User: The target is an archaeal ArsR family transcriptional regulator, or possibly one domain of it, and the binder is a nanobody.

Target sequence: MSLSIVEVLEKNGPMTDIDLLKELKSNLGEVSFRELNRELMKLELAGILRVSRLTKGKRHVELIGIR

Starting nanobody: QVQLQESGGGLVEAGGSLRLSCLGSGLTSSNYQEGWFRQAPGKEREFVASIDIRIGNTNYADSVKGRFTISRDNAKNTVYLQMSSLKPEDTAVYYCAGLDSVSDVVWGQGTQVTVSS

In silico complex, binder last:
Amino acid sequence: MSLSIVEVLEKNGPMTDIDLLKELKSNLGEVSFRELNRELMKLELAGILRVSRLTKGKRHVELIGIR
Amino acid sequence: QVQLQESGGGLVEAGGSLRLSCLGSGLTSSNYQEGWFRQAPGKEREFVASIDIRIGNTNYADSVKGRFTISRDNAKNTVYLQMSSLKPEDTAVYYCAGLDSVSDVVWGQGTQVTVSS
């Protein structure tokens, strides 16, 4: 799943966790928010992406830029 | 098996400082990431800071940049979170987190930080 998350973000740019889950379900089938959140924390710890809070409980997901 | 043990939590006044420690054991990979997450009551666990043990690269959540510093003492297998300019909003259980190349995130037990106004 981690590779698929990175590929979706590379293709689509920054997106909400809701939209990201939708894209992953389209590509992989069964994916839960719990599984997504677990993988997002893994990738945050690895320095690959950032998750930030938006209004109304939404979260924003973006790759940490490589320069 | 990686095992993580936090220490250094406590009660501190707003504007104060506190240093958290995370002792690691059972490390099996040289490509190890360590960091801190925190969870306030009724909220989701959120990222605070991370450090790459090998190269020393660090990342911080925007809410703590300029106030918190993560560091590592490789000789002691210990990661530190130096917290300064503490705010009541920093009140949470702080969890040490570790990741090797082949496993999921390993969590410590958590240490309570309470910032009074």

What is the site like?

Reply: It centers on a target helix carrying R38, M41, K42, E44, L45 and A46, with R50, R53 and R59 on strands. Binder Q33, F37, S50, A97, L99 and V105 surround target L45. Binder W107 rests against target M41, and binder E44 forms a salt bridge with target R59. Numbering is sequential along each chain, not by an antibody scheme.

All structures and outcomes here come from computation, not from an assay.

User: The starting design is the current lead. Say whether G35->Y with A97->I raises predicted binding.

Reply: It doesn't; predicted binding falls sharply. Binder G35 in CDR1 grazes target L45, and A97 in CDR3 sits against it. The mutant has no reliable pose. Both mutations add bulk beside that leucine, so crowding is plausible, though neither can be blamed alone.

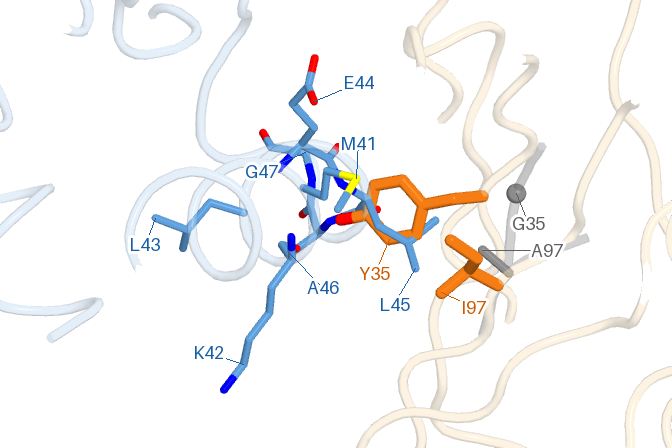
G35->Y and A97->I overlaid on the lead's pose near target M41, L45 and A46, with old side chains gray, new ones orange and target residues blue. Each close-up shows one of several predicted models, with close polar atoms joined by dashes; some don't hold up in repeat predictions, and the text doesn't count them.

User: Does G35->H with D104->F make the binder bind better in the model?

Reply: No, it is predicted to bind far worse, and its placement becomes uncertain. Histidine puts a ring where glycine has no side chain, next to target L45. In CDR3, phenylalanine removes a negative charge that just reaches target K42. Either could hurt.

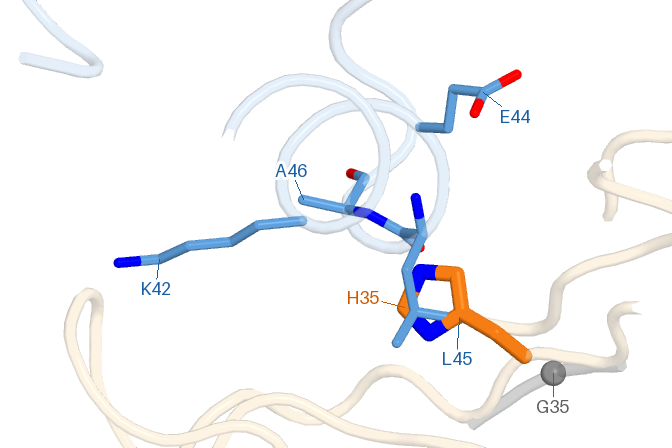
G35->H overlaid on the lead's pose near target K42, L45 and A46.

User: Would swapping the current lead for S103->T with V105->Y improve predicted binding?

Reply: No, it is a predicted setback. In CDR3, V105 lies against target K42 and L45, whereas tyrosine keeps only K42. T103 loses serine's faint touch on that lysine, and binder L99 leaves target A46. A new hydrogen bond from binder S50 to the target's L45 backbone doesn't compensate. The aromatic ring may fit this spot less well than a compact aliphatic group.

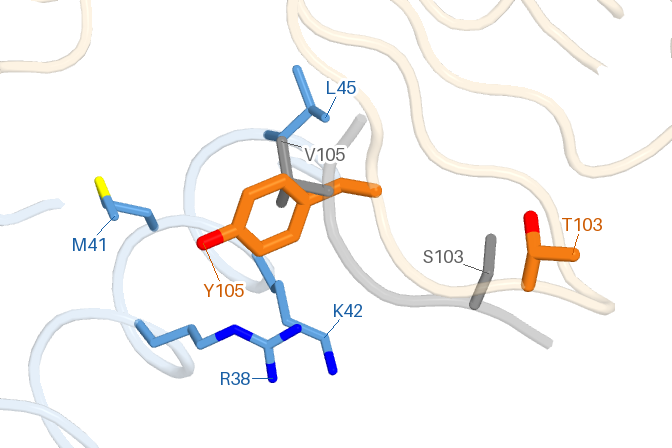
V105->Y and S103->T with target R38, M41, K42 and L45.

User: Should G35->F with L99->V be considered a predicted gain in binding?

Reply: No, a large predicted loss, with no dependable pose. Binder L99 in CDR3 spans target K42, L45 and A46, and the shorter valine may not reach as far. Phenylalanine also brings another ring to position 35, so the cause is unresolved.

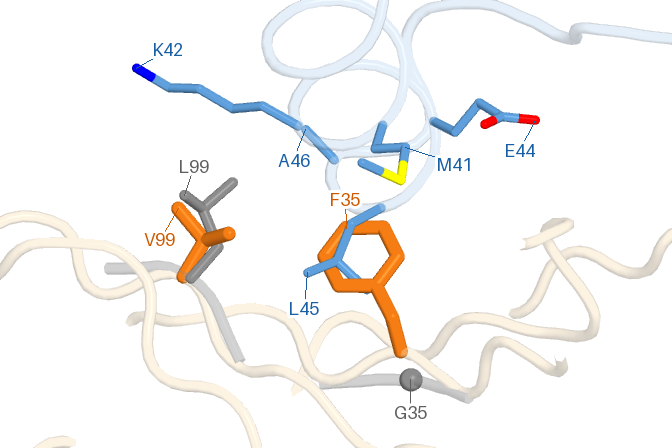
L99->V and G35->F overlaid on the lead's pose near target K42, L45 and A46.

User: How does predicted binding shift, if at all, with Q33->D and G35->S?

Reply: It shifts far downward, and the model cannot settle on a pose. Binder Q33 in CDR1 leans on target L45 and A46, nonpolar neighbors that offer aspartate's charge no partner. Serine is a small addition at 35, so either that position is very tight or the aspartate does the damage.

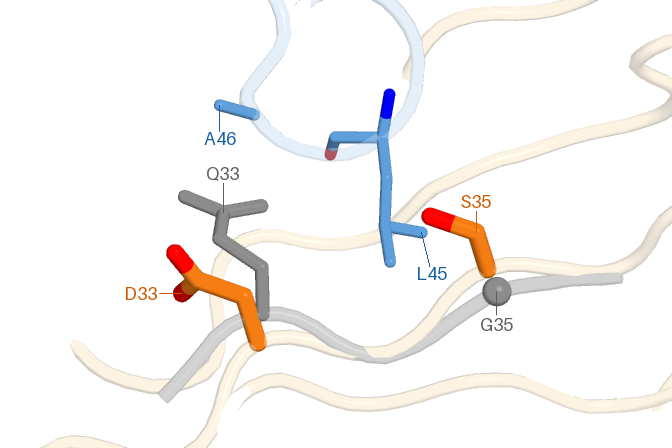
Q33->D and G35->S overlaid on the lead's pose near target L45 and A46.

User: Say whether A97->Y with G98->R raises predicted binding.

Reply: It doesn't; it lowers it greatly in the prediction. These small CDR3 residues lie by target L45, A97 snugly and G98 only marginally. With two large side chains there, no trustworthy pose emerges, perhaps because the leucine no longer has room.

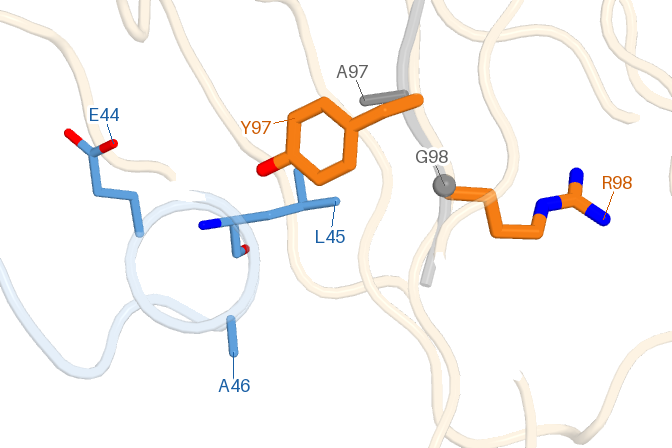
A97->Y and G98->R overlaid on the lead's pose near target E44, L45 and A46.

User: Does G35->R with D104->F bind the target better in the model?

Reply: No, predicted binding is far worse, again without a clear pose. Arginine puts length and charge beside hydrophobic target L45. As with the histidine mutant, though, D104->F comes along and removes the acid near target K42, so the two effects can't be separated.

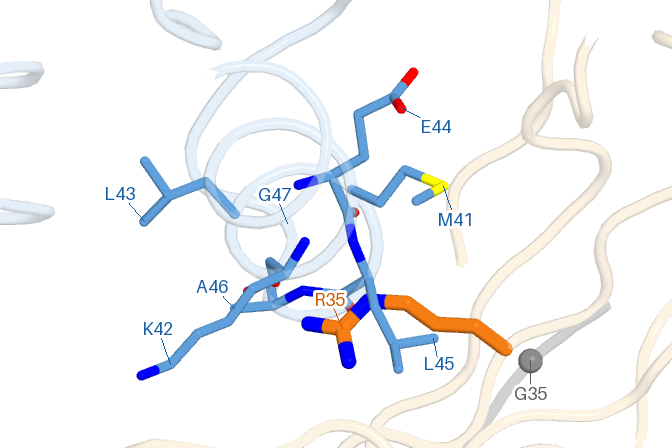
G35->R overlaid on the lead's pose near target M41, E44 and L45.

User: Would swapping the current lead for Q33->A with E34->R improve predicted binding?

Reply: Yes, a predicted improvement, and this mutant becomes the current lead. In CDR1, A33 keeps glutamine's contact with target L45 but gives up A46. Position 34 only skims L45 as either glutamate or arginine. A small nonpolar side chain may suit the leucine better than a polar amide, but the contacts show no obvious gain, and the credit belongs to the pair.

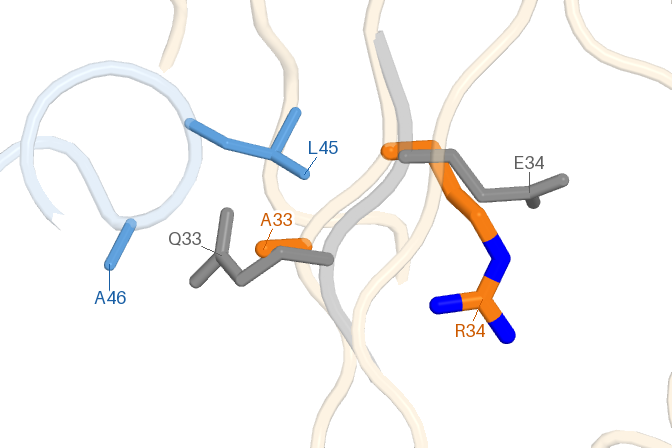
Q33->A and E34->R with target L45 and A46.

User: Should R34->D with A97->T be considered a predicted gain?

Reply: No, it loses heavily in the prediction. Binder position 34 still skims target L45, and T97 still sits against it. Binder D104 even gains a salt bridge with target R38, and S50 a hydrogen bond to the target's L45 backbone. The contacts don't explain the drop. Threonine's polar branch may fit poorly by the leucine, or the return to an acid at 34 may matter.

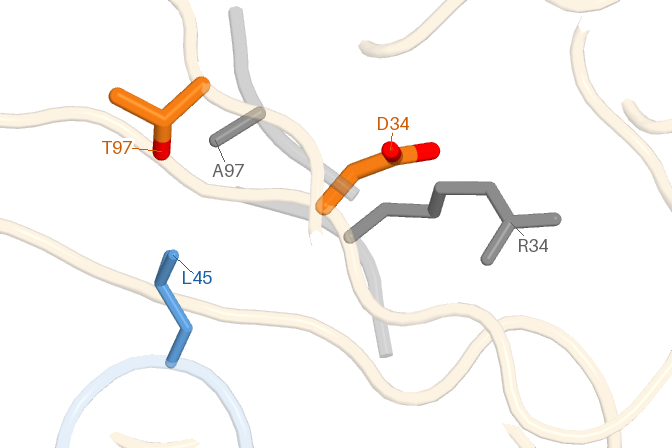
A97->T and R34->D with target L45.

User: How does predicted binding shift with S103->N and V105->I?

Reply: It shifts upward, making this the current lead, with A33 and R34 retained. Binder N103 keeps the backbone hydrogen bond to target K42 that serine has in the previous lead. I105 holds target K42 and L45 as valine does, and adds a backbone hydrogen bond to target R38. Slightly more aliphatic bulk may fill the space better while, unlike tyrosine, staying on the leucine. Neither mutation is tested alone.

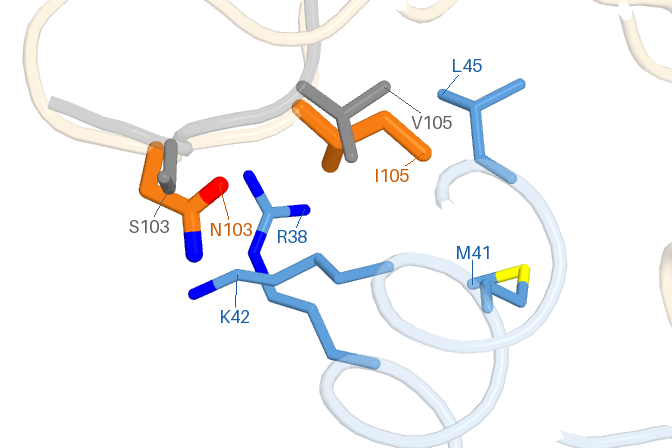
V105->I and S103->N with target R38, M41, K42 and L45.

User: Say whether S50->I with L99->V raises predicted binding.

Reply: It doesn't; predicted binding drops steeply and the pose becomes unreliable. Binder S50 in CDR2 borders target L45, where isoleucine may be too bulky despite being hydrophobic. Valine also shortens the side chain at 99, which covers target K42 and L45 in the current lead.

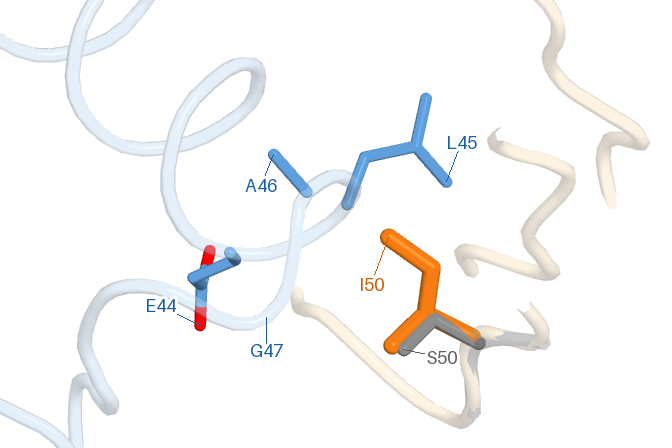
S50->I overlaid on the lead's pose near target E44, L45 and G47.

User: Does G35->N with L99->P make the modelled binding better?

Reply: No, it is predicted to be far worse, with no convincing placement. Asparagine adds a polar group by target L45. Proline takes away the leucine side chain lying across target K42 and L45, and could distort CDR3's backbone.

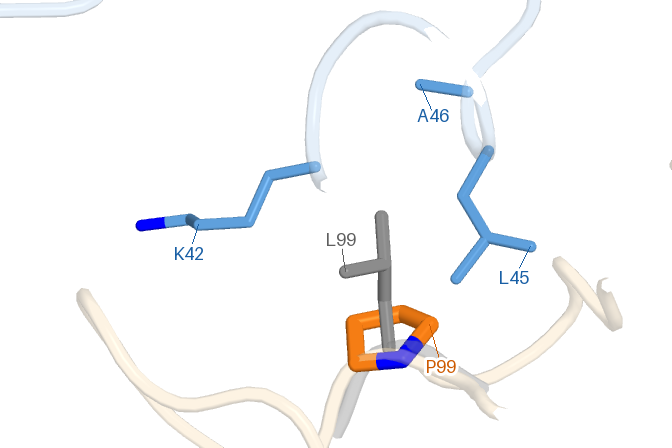
L99->P overlaid on the lead's pose near target K42, L45 and A46.

User: Would swapping the current lead for G35->Y with N59->Q improve predicted binding?

Reply: No, a major predicted setback, and the pose is left in doubt. Binder N59 in CDR2 only brushes target G47 and I64, and glutamine is a mild change. Tyrosine beside target L45 is the likelier cause, since every mutant that replaces G35 fares badly, although each carries a second mutation.

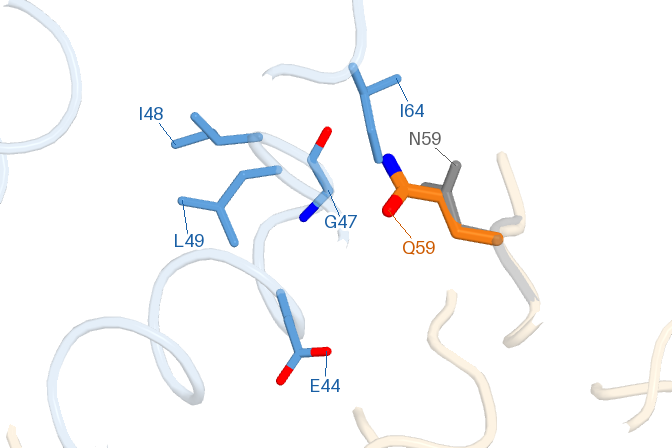
N59->Q overlaid on the lead's pose near target E44, G47 and I64.

User: Should I53->V with I55->T be considered a predicted gain?

Reply: No, the prediction is about neutral, so the current lead stays. Neither CDR2 position has a lasting target contact before or after. Elsewhere, binder K43 no longer sits near the like charge of target R53, and binder I105 loses its backbone hydrogen bond to target R38. Those changes may offset each other, or both may be minor.

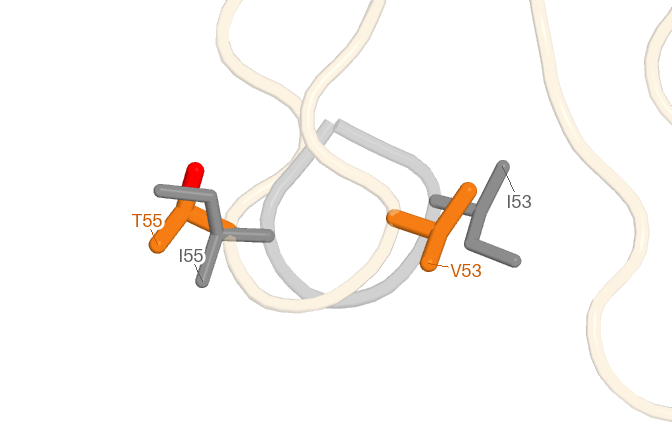
I53->V and I55->T, with no target residue close enough to be drawn.

User: How does predicted binding shift with N57->I and V102->N?

Reply: It hardly shifts, and the current lead stands. Binder positions 57 in CDR2 and 102 in CDR3 make no consistent target contact in either form, which probably explains why swapping polar and nonpolar character matters little. The same like-charge pairing and I105 hydrogen bond disappear.

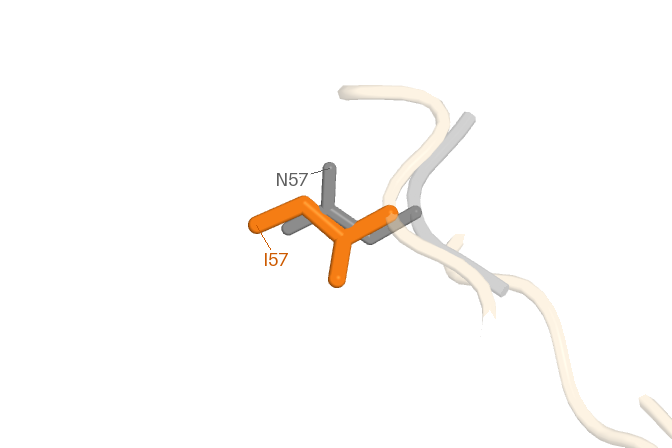
N57->I, with no target residue close enough to be drawn.

User: Say whether I53->V with V102->N raises predicted binding.

Reply: It doesn't; predicted binding is flat. Both binder positions stay off the interface. Here the bond from binder I105 to target R38 goes without any relief of the like-charge pairing, which suggests that this bond contributes little by itself.

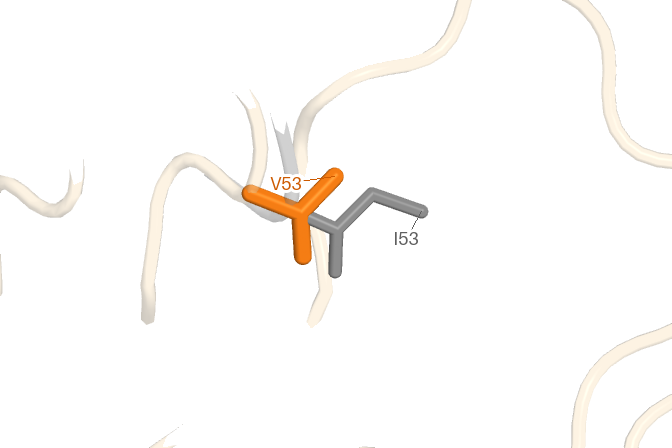
I53->V, with no target residue close enough to be drawn.

User: Which design comes out best overall?

Reply: The current lead, carrying Q33->A, E34->R, S103->N and V105->I. It is predicted to bind far better than the start, with a moderately confident interface.

Final sequence: QVQLQESGGGLVEAGGSLRLSCLGSGLTSSNYARGWFRQAPGKEREFVASIDIRIGNTNYADSVKGRFTISRDNAKNTVYLQMSSLKPEDTAVYYCAGLDSVNDIVWGQGTQVTVSS

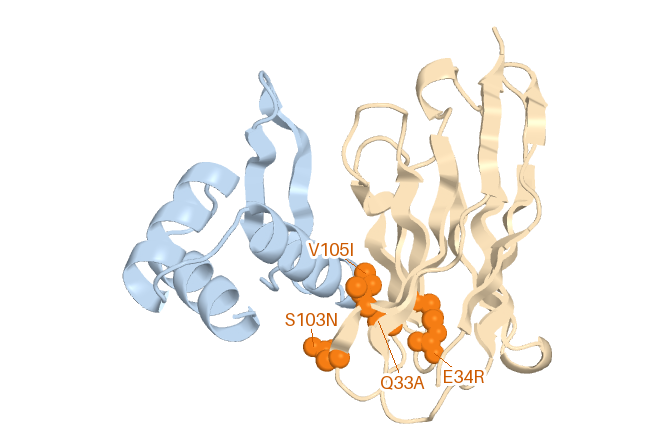
The whole final complex, with the target pale blue, the binder pale orange and side chains that differ from the start as orange spheres.

User: What does this target want from a binder?

Reply: The predictions favor a close, mostly nonpolar fit around target L45. That means small residues at binder A33, G35, S50, A97 and G98, with aliphatic L99 and I105 covering both that leucine and target K42. Binder F37 and W107 supply aromatic contact with target M41, though neither is varied here. R34 and N103 belong to the favored pairs, without separate evidence for either.

Around this core, the target's arginines pair with acids: binder D104 with target R38, binder E46 with target R53, and binder E44 with target R59. Binder K43 and K65 sit near the like charges of target R53 and R50, with unknown effect. The substitutions tried at binder 53, 55, 57 and 102 make little difference.

Since all mutations come in pairs, the cautions are inferences. The predictions disfavor any side chain tried at binder 35, added bulk at 50, 97 or 98, valine or proline at 99, tyrosine at 105, phenylalanine at 104, and aspartate at 33 or 34. Above all, they favor leaving room for target L45.